# Fitting a minibinder to 5-formyltetrahydrofolate cyclo-ligase

A phenylalanine on a loop is the landmark of this site on 5-formyltetrahydrofolate cyclo-ligase from Acholeplasmataceae. The site also takes in neighbouring loops and a helix rich in charged residues. The binder is a 73-residue miniprotein. All structures and outcomes here come from computation, with no experimental measurement.

Target sequence: MNKSELRKLIVEKRTGISSKQKLESKQRIIEQIKEDEHFLKADFVGLYYPAHQEMDITELIMLYPNKVFAYPKIVNDKIMYLQIDKNTELKSSSFGVKEPIYGFDITSKLEVILVPALGMTQNNYRLGYGKGYFDKFFKVYPNAYKIGIIYEGEEVTFEPTSFDVPLDSYFKG

Starting binder: NEELIRAIERLAREYVKAGREAQANSVGDYDDDDFFWGEMDGALEELKRRNGGDAEKVTLAFRIFSKLWEEAA

This is the structural model for those sequences.
Amino acid sequence: MNKSELRKLIVEKRTGISSKQKLESKQRIIEQIKEDEHFLKADFVGLYYPAHQEMDITELIMLYPNKVFAYPKIVNDKIMYLQIDKNTELKSSSFGVKEPIYGFDITSKLEVILVPALGMTQNNYRLGYGKGYFDKFFKVYPNAYKIGIIYEGEEVTFEPTSFDVPLDSYFKG
Amino acid sequence: NEELIRAIERLAREYVKAGREAQANSVGDYDDDDFFWGEMDGALEELKRRNGGDAEKVTLAFRIFSKLWEEAA
């Protein structure tokens, strides 16, 4: 059982979750975020536009109009976070991920980053989509508080390597 | 039921073909999973647009796409 096969199994299971169940899961995540001290205190938040059956928590933008949100963009195989709002236009990248067309680079200002994940280990290591973009990013920008987002039952086990960077916490819903 | 399966297969073959052609023409550090996920997302979005977002249909499409992707390797 390699990581690539594990990722496909997890996403297959996600496709079987009904729209009602996905909405309930999202609401449980939103409730946990609303109570999180790190998120509440943060003015600059890394968010994401959902892809690959990821949980859609983009309503946070409307719920917290006084916070500054950013989406990741891949530039030269590195992540940068561009400031966005409800009107920001998105463009599909070569990987099918929606990215902002423009925005101020606020990468160094981020205080909290909500990180999409396919799974989380007990030691807060993230199972992602395989290229290690977030691991590389967190080595360069280690100071933001990193929160993983998974569905209930997506705790996994794997041996981290020296290239893996653990998150600070995660929510499951 | 058979008509739905054939429609999903036709859609999946279209996206698998596009992905494998893009992979064959690519340079750099992109691997098989990069192309798989890119085309899978596209296929599932198109299925939802054509036939609705019924979880049963989406899971069936995911399985069909995955099988065809492996066969086209």

## 1. E70M

Problem: Binder Glu70 forms a salt bridge with target Lys8. What does E70M do?

Solution: The mutant is predicted to bind far more weakly, and no reliable pose emerges. Methionine keeps the length but lacks the charge that probably suits this lysine.

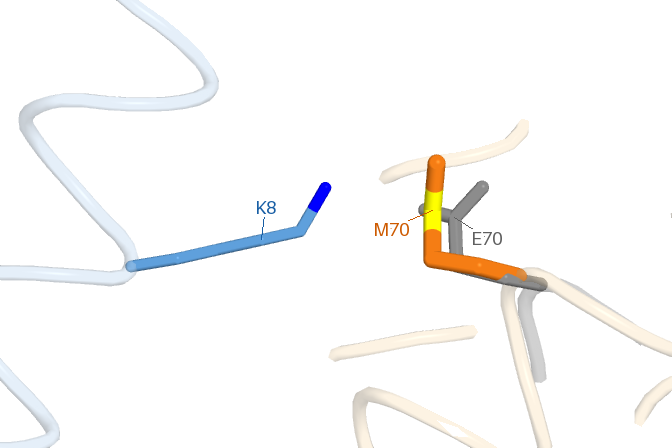
E70M beside target Lys8, with the old side chain gray, the new one orange and target residues blue. Here and below, any dashes link polar atoms that lie close in one sampled model; the description keeps to bonds found in a majority of the models.

## 2. T59N

Problem: Binder Thr59 hydrogen-bonds to target Thr15 and to the backbone of Thr15 and Gly16. How does T59N fare?

Solution: The modelled interaction gets much weaker, leaving the binder's placement uncertain. Asparagine is also polar, but its longer reach may not fit the same bonds.

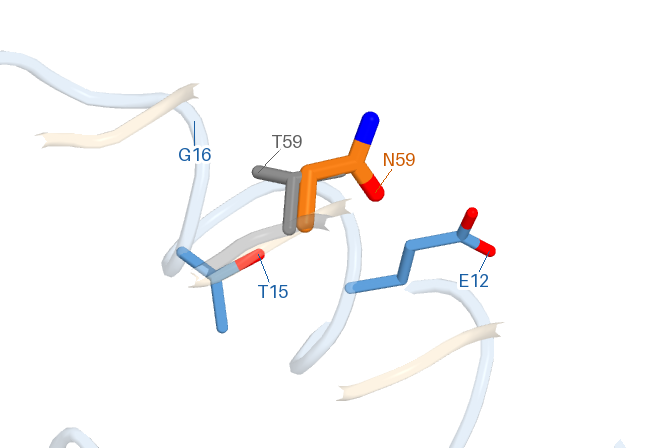
T59N, laid onto the earlier pose, near target Glu12, Thr15 and Gly16.

## 3. F36V+R63I

Problem: Binder Phe36 rests against target Lys8, and binder Arg63 makes a salt bridge with target Glu12. What follows from F36V+R63I?

Solution: Predicted binding falls sharply, with no dependable pose. Losing either the aromatic surface or the charge pair could be responsible.

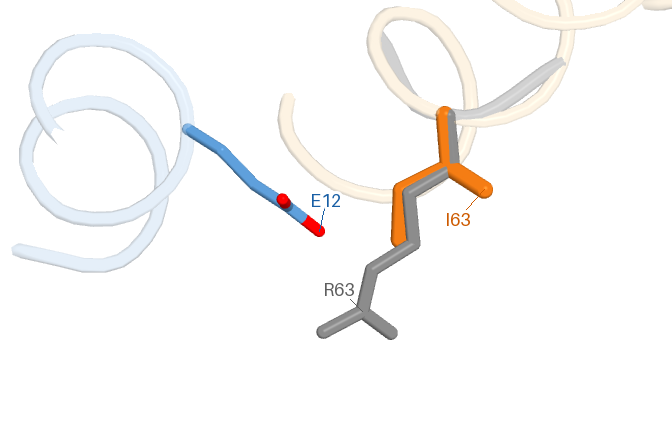
R63I, laid onto the earlier pose, beside target Glu12.

## 4. W37V+A55H

Problem: Binder Trp37 lies among target Arg7, Lys8, Val11, His52 and Tyr129, while binder Ala55 touches target Gly16. What about W37V+A55H?

Solution: This pair is expected to bind far more weakly and cannot be placed reliably. Valine may leave a cavity, or histidine may crowd Gly16, but the effects cannot be separated.

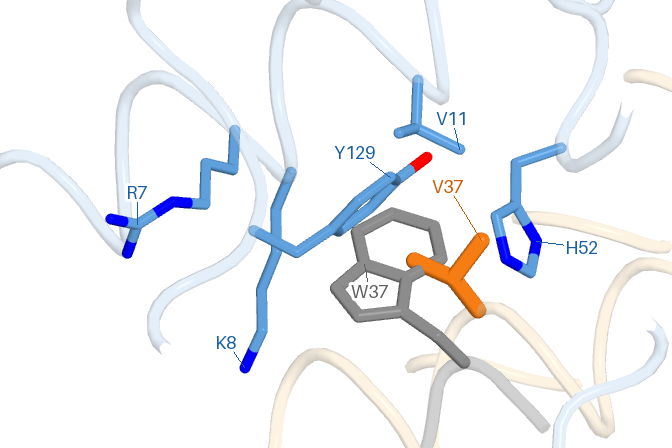
W37V among target Arg7, Lys8, Val11, His52 and Tyr129.

## 5. D33Y

Problem: Binder Asp33 hydrogen-bonds to target Ser4. What happens with D33Y?

Solution: The computed interaction becomes much weaker, and its geometry is unclear. A small acid probably suits the nearby target Arg7 and Lys8 better than a bulky neutral ring.

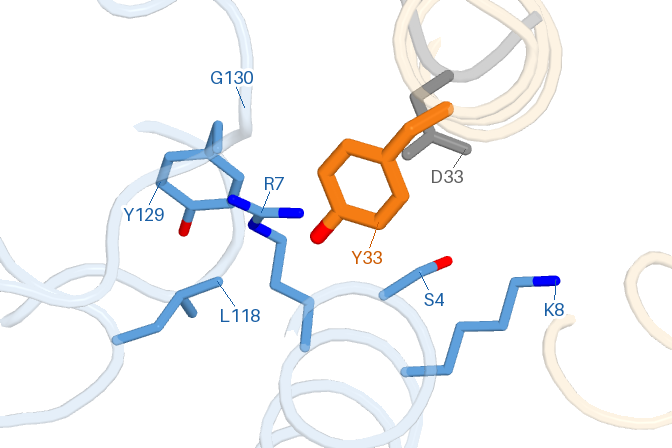
D33Y near target Ser4, Arg7, Lys8 and Tyr129.

## 6. K48E

Problem: Binder Lys48 only grazes target Gln53. Does K48E matter?

Solution: Far weaker binding is predicted, without a trustworthy pose. So faint a contact does not explain this, although the charge reversal may act over a longer range.

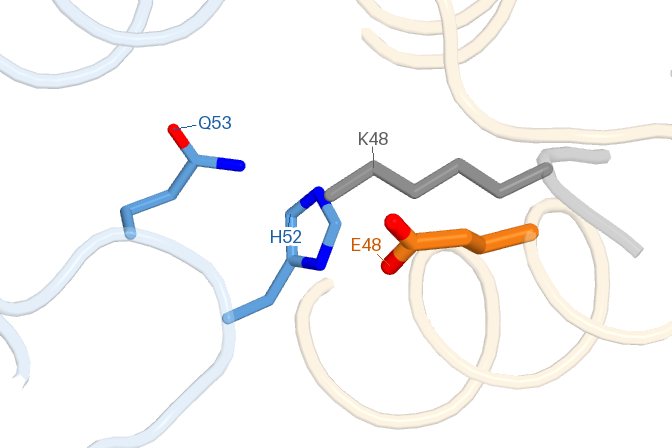
K48E near target His52 and Gln53.

## 7. A55P

Problem: Ala55, in the binder's third helix, touches target Gly16. What does A55P bring?

Solution: The mutant is predicted to bind more tightly and replaces the start as the running best. Pro55 touches both Gly16 and Ser18 on the target, though binder Thr59 loses its bond to the Thr15 backbone. Proline's rigid ring is often tolerated near the start of a helix and probably adds useful surface here.

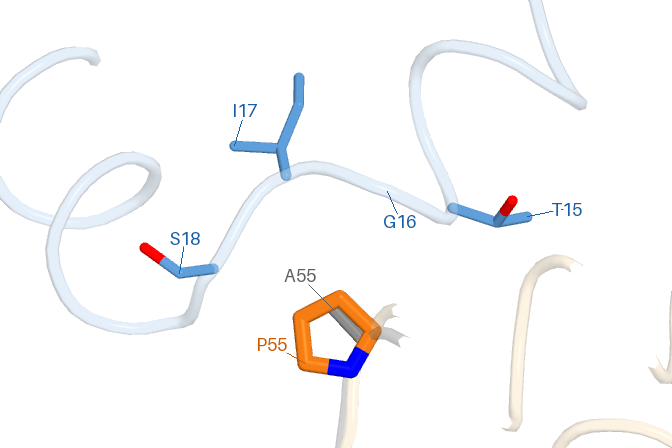
A55P beside target Thr15, Gly16, Ile17 and Ser18.

## 8. T59H

Problem: Binder Thr59 now hydrogen-bonds to target Thr15 and the Gly16 backbone. How does T59H compare?

Solution: The modelled interaction gets weaker, with no well-defined pose. Like asparagine, histidine may be too long to stand in for threonine's hydroxyl.

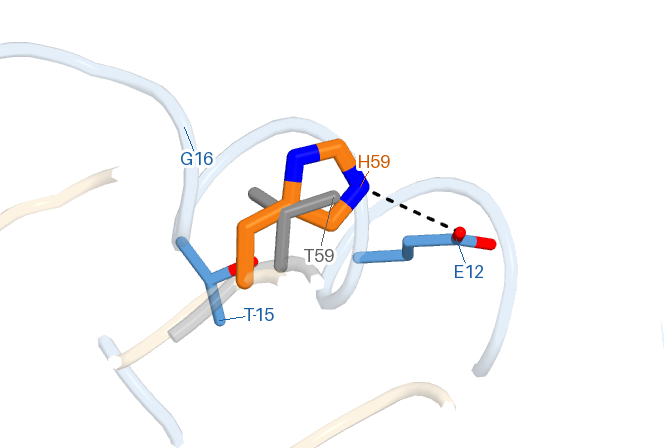
T59H near target Glu12, Thr15 and Gly16.

## 9. W37F

Problem: In the running best, binder Trp37 contacts target Arg7, Lys8, Val11 and Tyr129. What is the effect of W37F?

Solution: Much tighter binding is predicted, and the edit is carried forward. Phe37 keeps those partners and also touches target His52. Binder Asp33 gains contact with target Ser4 and salt bridges to Arg7 and Lys8, while binder Asp29 and Asp34 let go of target Lys131. The smaller ring may let the second helix settle more closely while still filling space that valine could not.

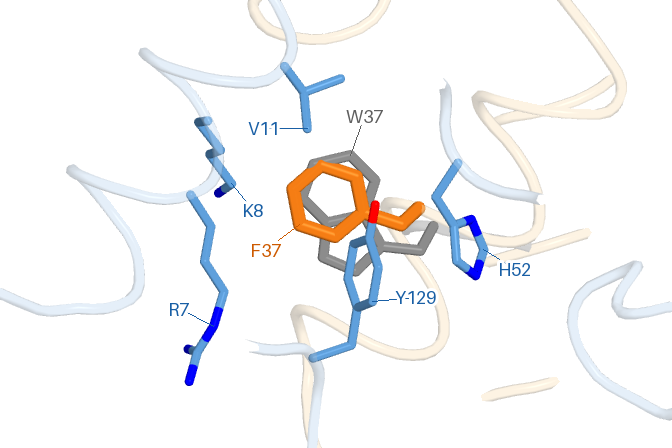
W37F among target Arg7, Lys8, Val11, His52 and Tyr129.

## 10. F62W

Problem: Binder Phe62 lies along the target helix at Lys8, Val11, Glu12 and Thr15. What does F62W change?

Solution: The modelled interaction gets far weaker. Trp62 touches the same residues, and binder Asp33 loses its packing against target Ser4. The larger ring may shift the binder, but the contacts hardly explain so large a drop.

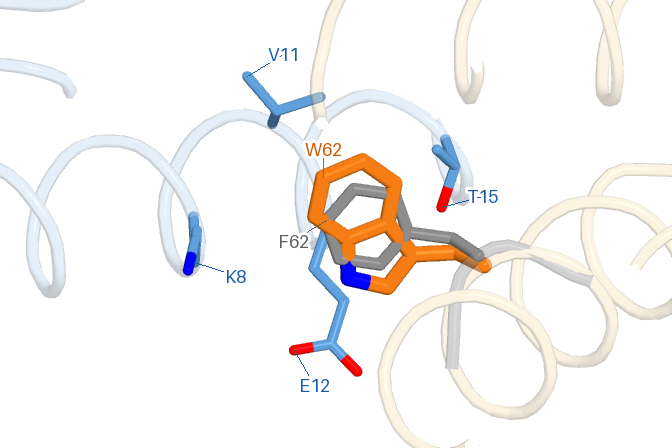
F62W against target Lys8, Val11, Glu12 and Thr15.

## 11. T59N+F62Y

Problem: Binder Thr59 bonds to target Thr15 and Gly16, next to where binder Phe62 covers the target helix. How does T59N+F62Y perform?

Solution: It is predicted to bind much more weakly. Asn59 hydrogen-bonds to target Thr15 and the Glu12 backbone, and Tyr62 to the Lys8 backbone. These bonds may not repay the cost of burying polar groups. T59N fared badly alone, so tyrosine's share is unknown.

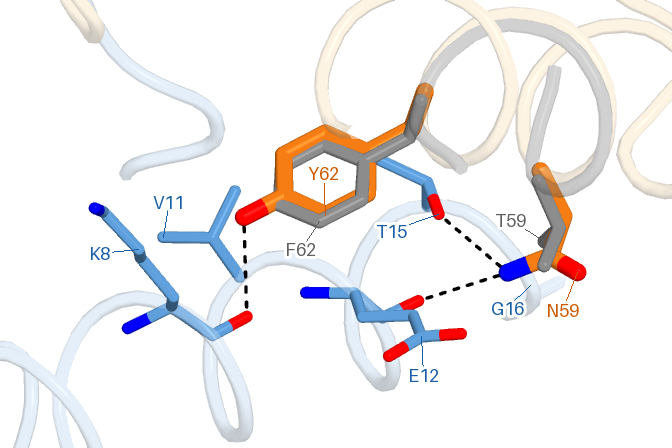
T59N+F62Y near target Lys8, Val11, Glu12, Thr15 and Gly16.

## 12. G38H

Problem: Binder Gly38 makes only glancing contact with target His52 and Phe95. What comes of G38H?

Solution: The modelled interaction gets stronger, making this the running best. His38 leans on Phe95 and hydrogen-bonds to its backbone. A polar ring can serve both purposes, apparently using space that glycine leaves empty.

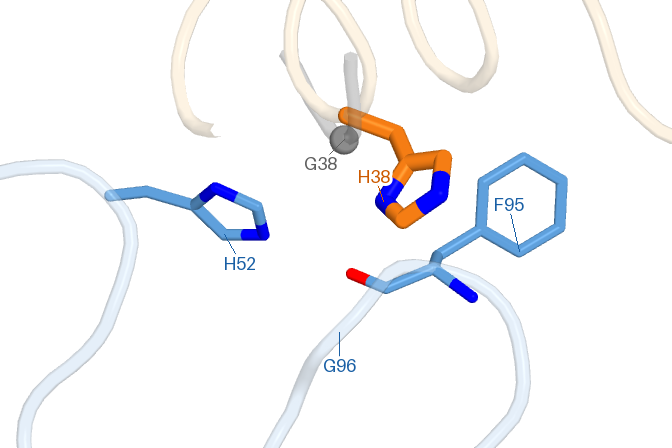
G38H beside target His52, Phe95 and Gly96.

## 13. D41V

Problem: Binder Asp41 sits against target His52. What is the result of D41V?

Solution: Expected binding is far weaker, and the pose becomes uncertain. Aspartate hydrogen-bonds to His52 in the starting model, so valine's lack of a polar group is a plausible cause.

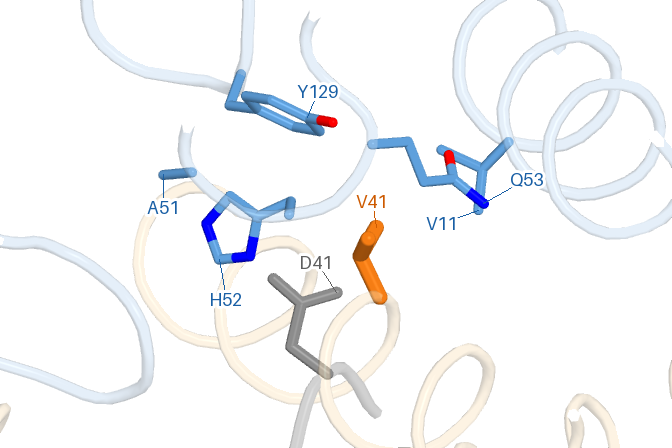
D41V near target Val11, His52, Gln53 and Tyr129.

## 14. Y30W

Problem: Tyr30, on a binder loop, contacts target Phe95 and Lys131. Where does Y30W lead?

Solution: Predicted binding stays about the same, so tyrosine remains. Trp30 keeps both partners and reaches target Tyr133, suggesting that either ring serves and the extra surface adds little.

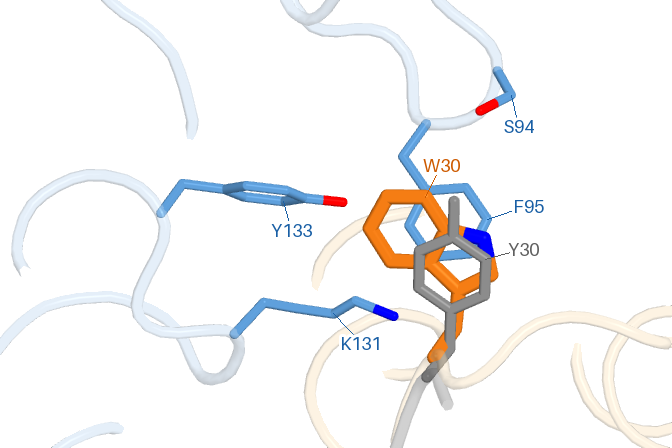
Y30W near target Ser94, Phe95, Lys131 and Tyr133.

## 15. D34W

Problem: Binder Asp34 touches target Phe95. How does D34W turn out?

Solution: This mutant is predicted to bind more weakly. Trp34 contacts target Phe95, Lys131 and Tyr133, but binder Phe35 loses touch with Phe95. The added bulk may displace a useful neighbour.

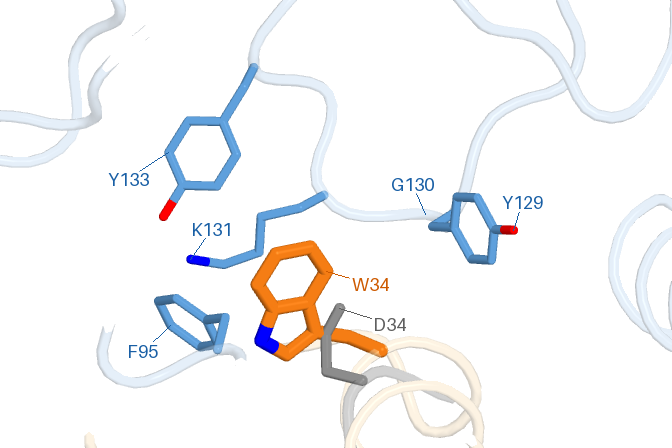
D34W near target Phe95, Lys131 and Tyr133.

## 16. G53D+V58N

Problem: Gly53, on a binder loop, has no lasting target contact, and binder Val58 touches target Thr15. What does G53D+V58N do?

Solution: The computed interaction grows stronger, and both edits are kept. Asp53 hydrogen-bonds to target Ser19, and Asn58 still touches Thr15. Binder Tyr30 and Asp33 lose their packing against target Lys131 and Ser4, respectively. The new bond may help, but neither edit is tested alone.

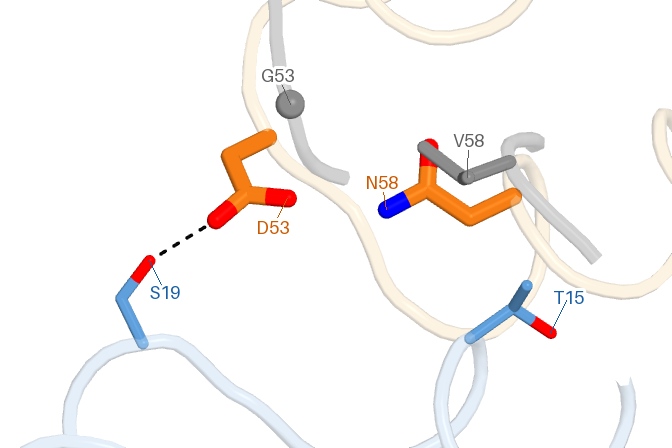
G53D+V58N beside target Thr15 and Ser19.

## What the target wants

The best design carries W37F+G38H+G53D+A55P+V58N. It is predicted to bind far more tightly than the start, with a confidently modelled interface.

Final binder: NEELIRAIERLAREYVKAGREAQANSVGDYDDDDFFFHEMDGALEELKRRNGDDPEKNTLAFRIFSKLWEEAA

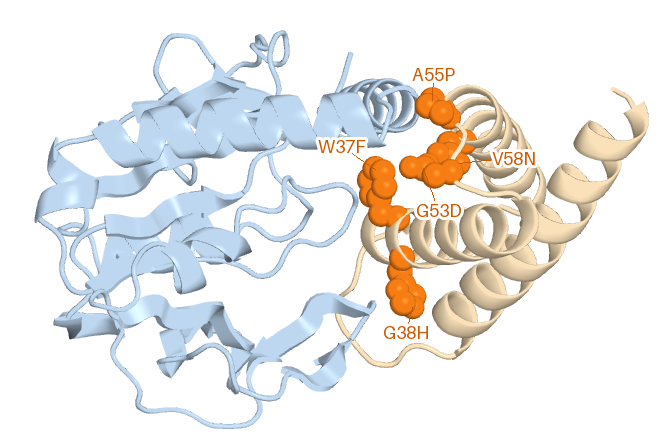
The final complex, with the target pale blue, the binder pale orange and side chains that differ from the start as orange spheres.

The predictions favor two medium-sized aromatic anchors: binder Phe37 between the target helix, His52 and Tyr129, and binder Phe62 against that helix around Val11. Binder Tyr30, Asp34, Phe35 and His38 surround target Phe95, with position 38 suiting a ring that can also hydrogen-bond.

Around these, the models favor matched polar partners. Binder Asp33 faces target Ser4, Arg7 and Lys8, binder Asp41 bonds to target His52, and binder Thr59 holds target Thr15 and Gly16. Binder Arg63 pairs with target Glu12, although its contribution is never isolated. At the edge near target Gly16 to Ser19, proline at binder position 55 is favored, as is the combination of Asp53 and Asn58.

The predictions argue against tryptophan at binder positions 34, 37 and 62, longer replacements for Thr59, and swapping the acids at 33, 41 or 70 for hydrophobic side chains. Glu70 and Lys48 both appear worth keeping even though neither makes a steady contact in the final model. Extra contacts alone do not ensure tighter predicted binding.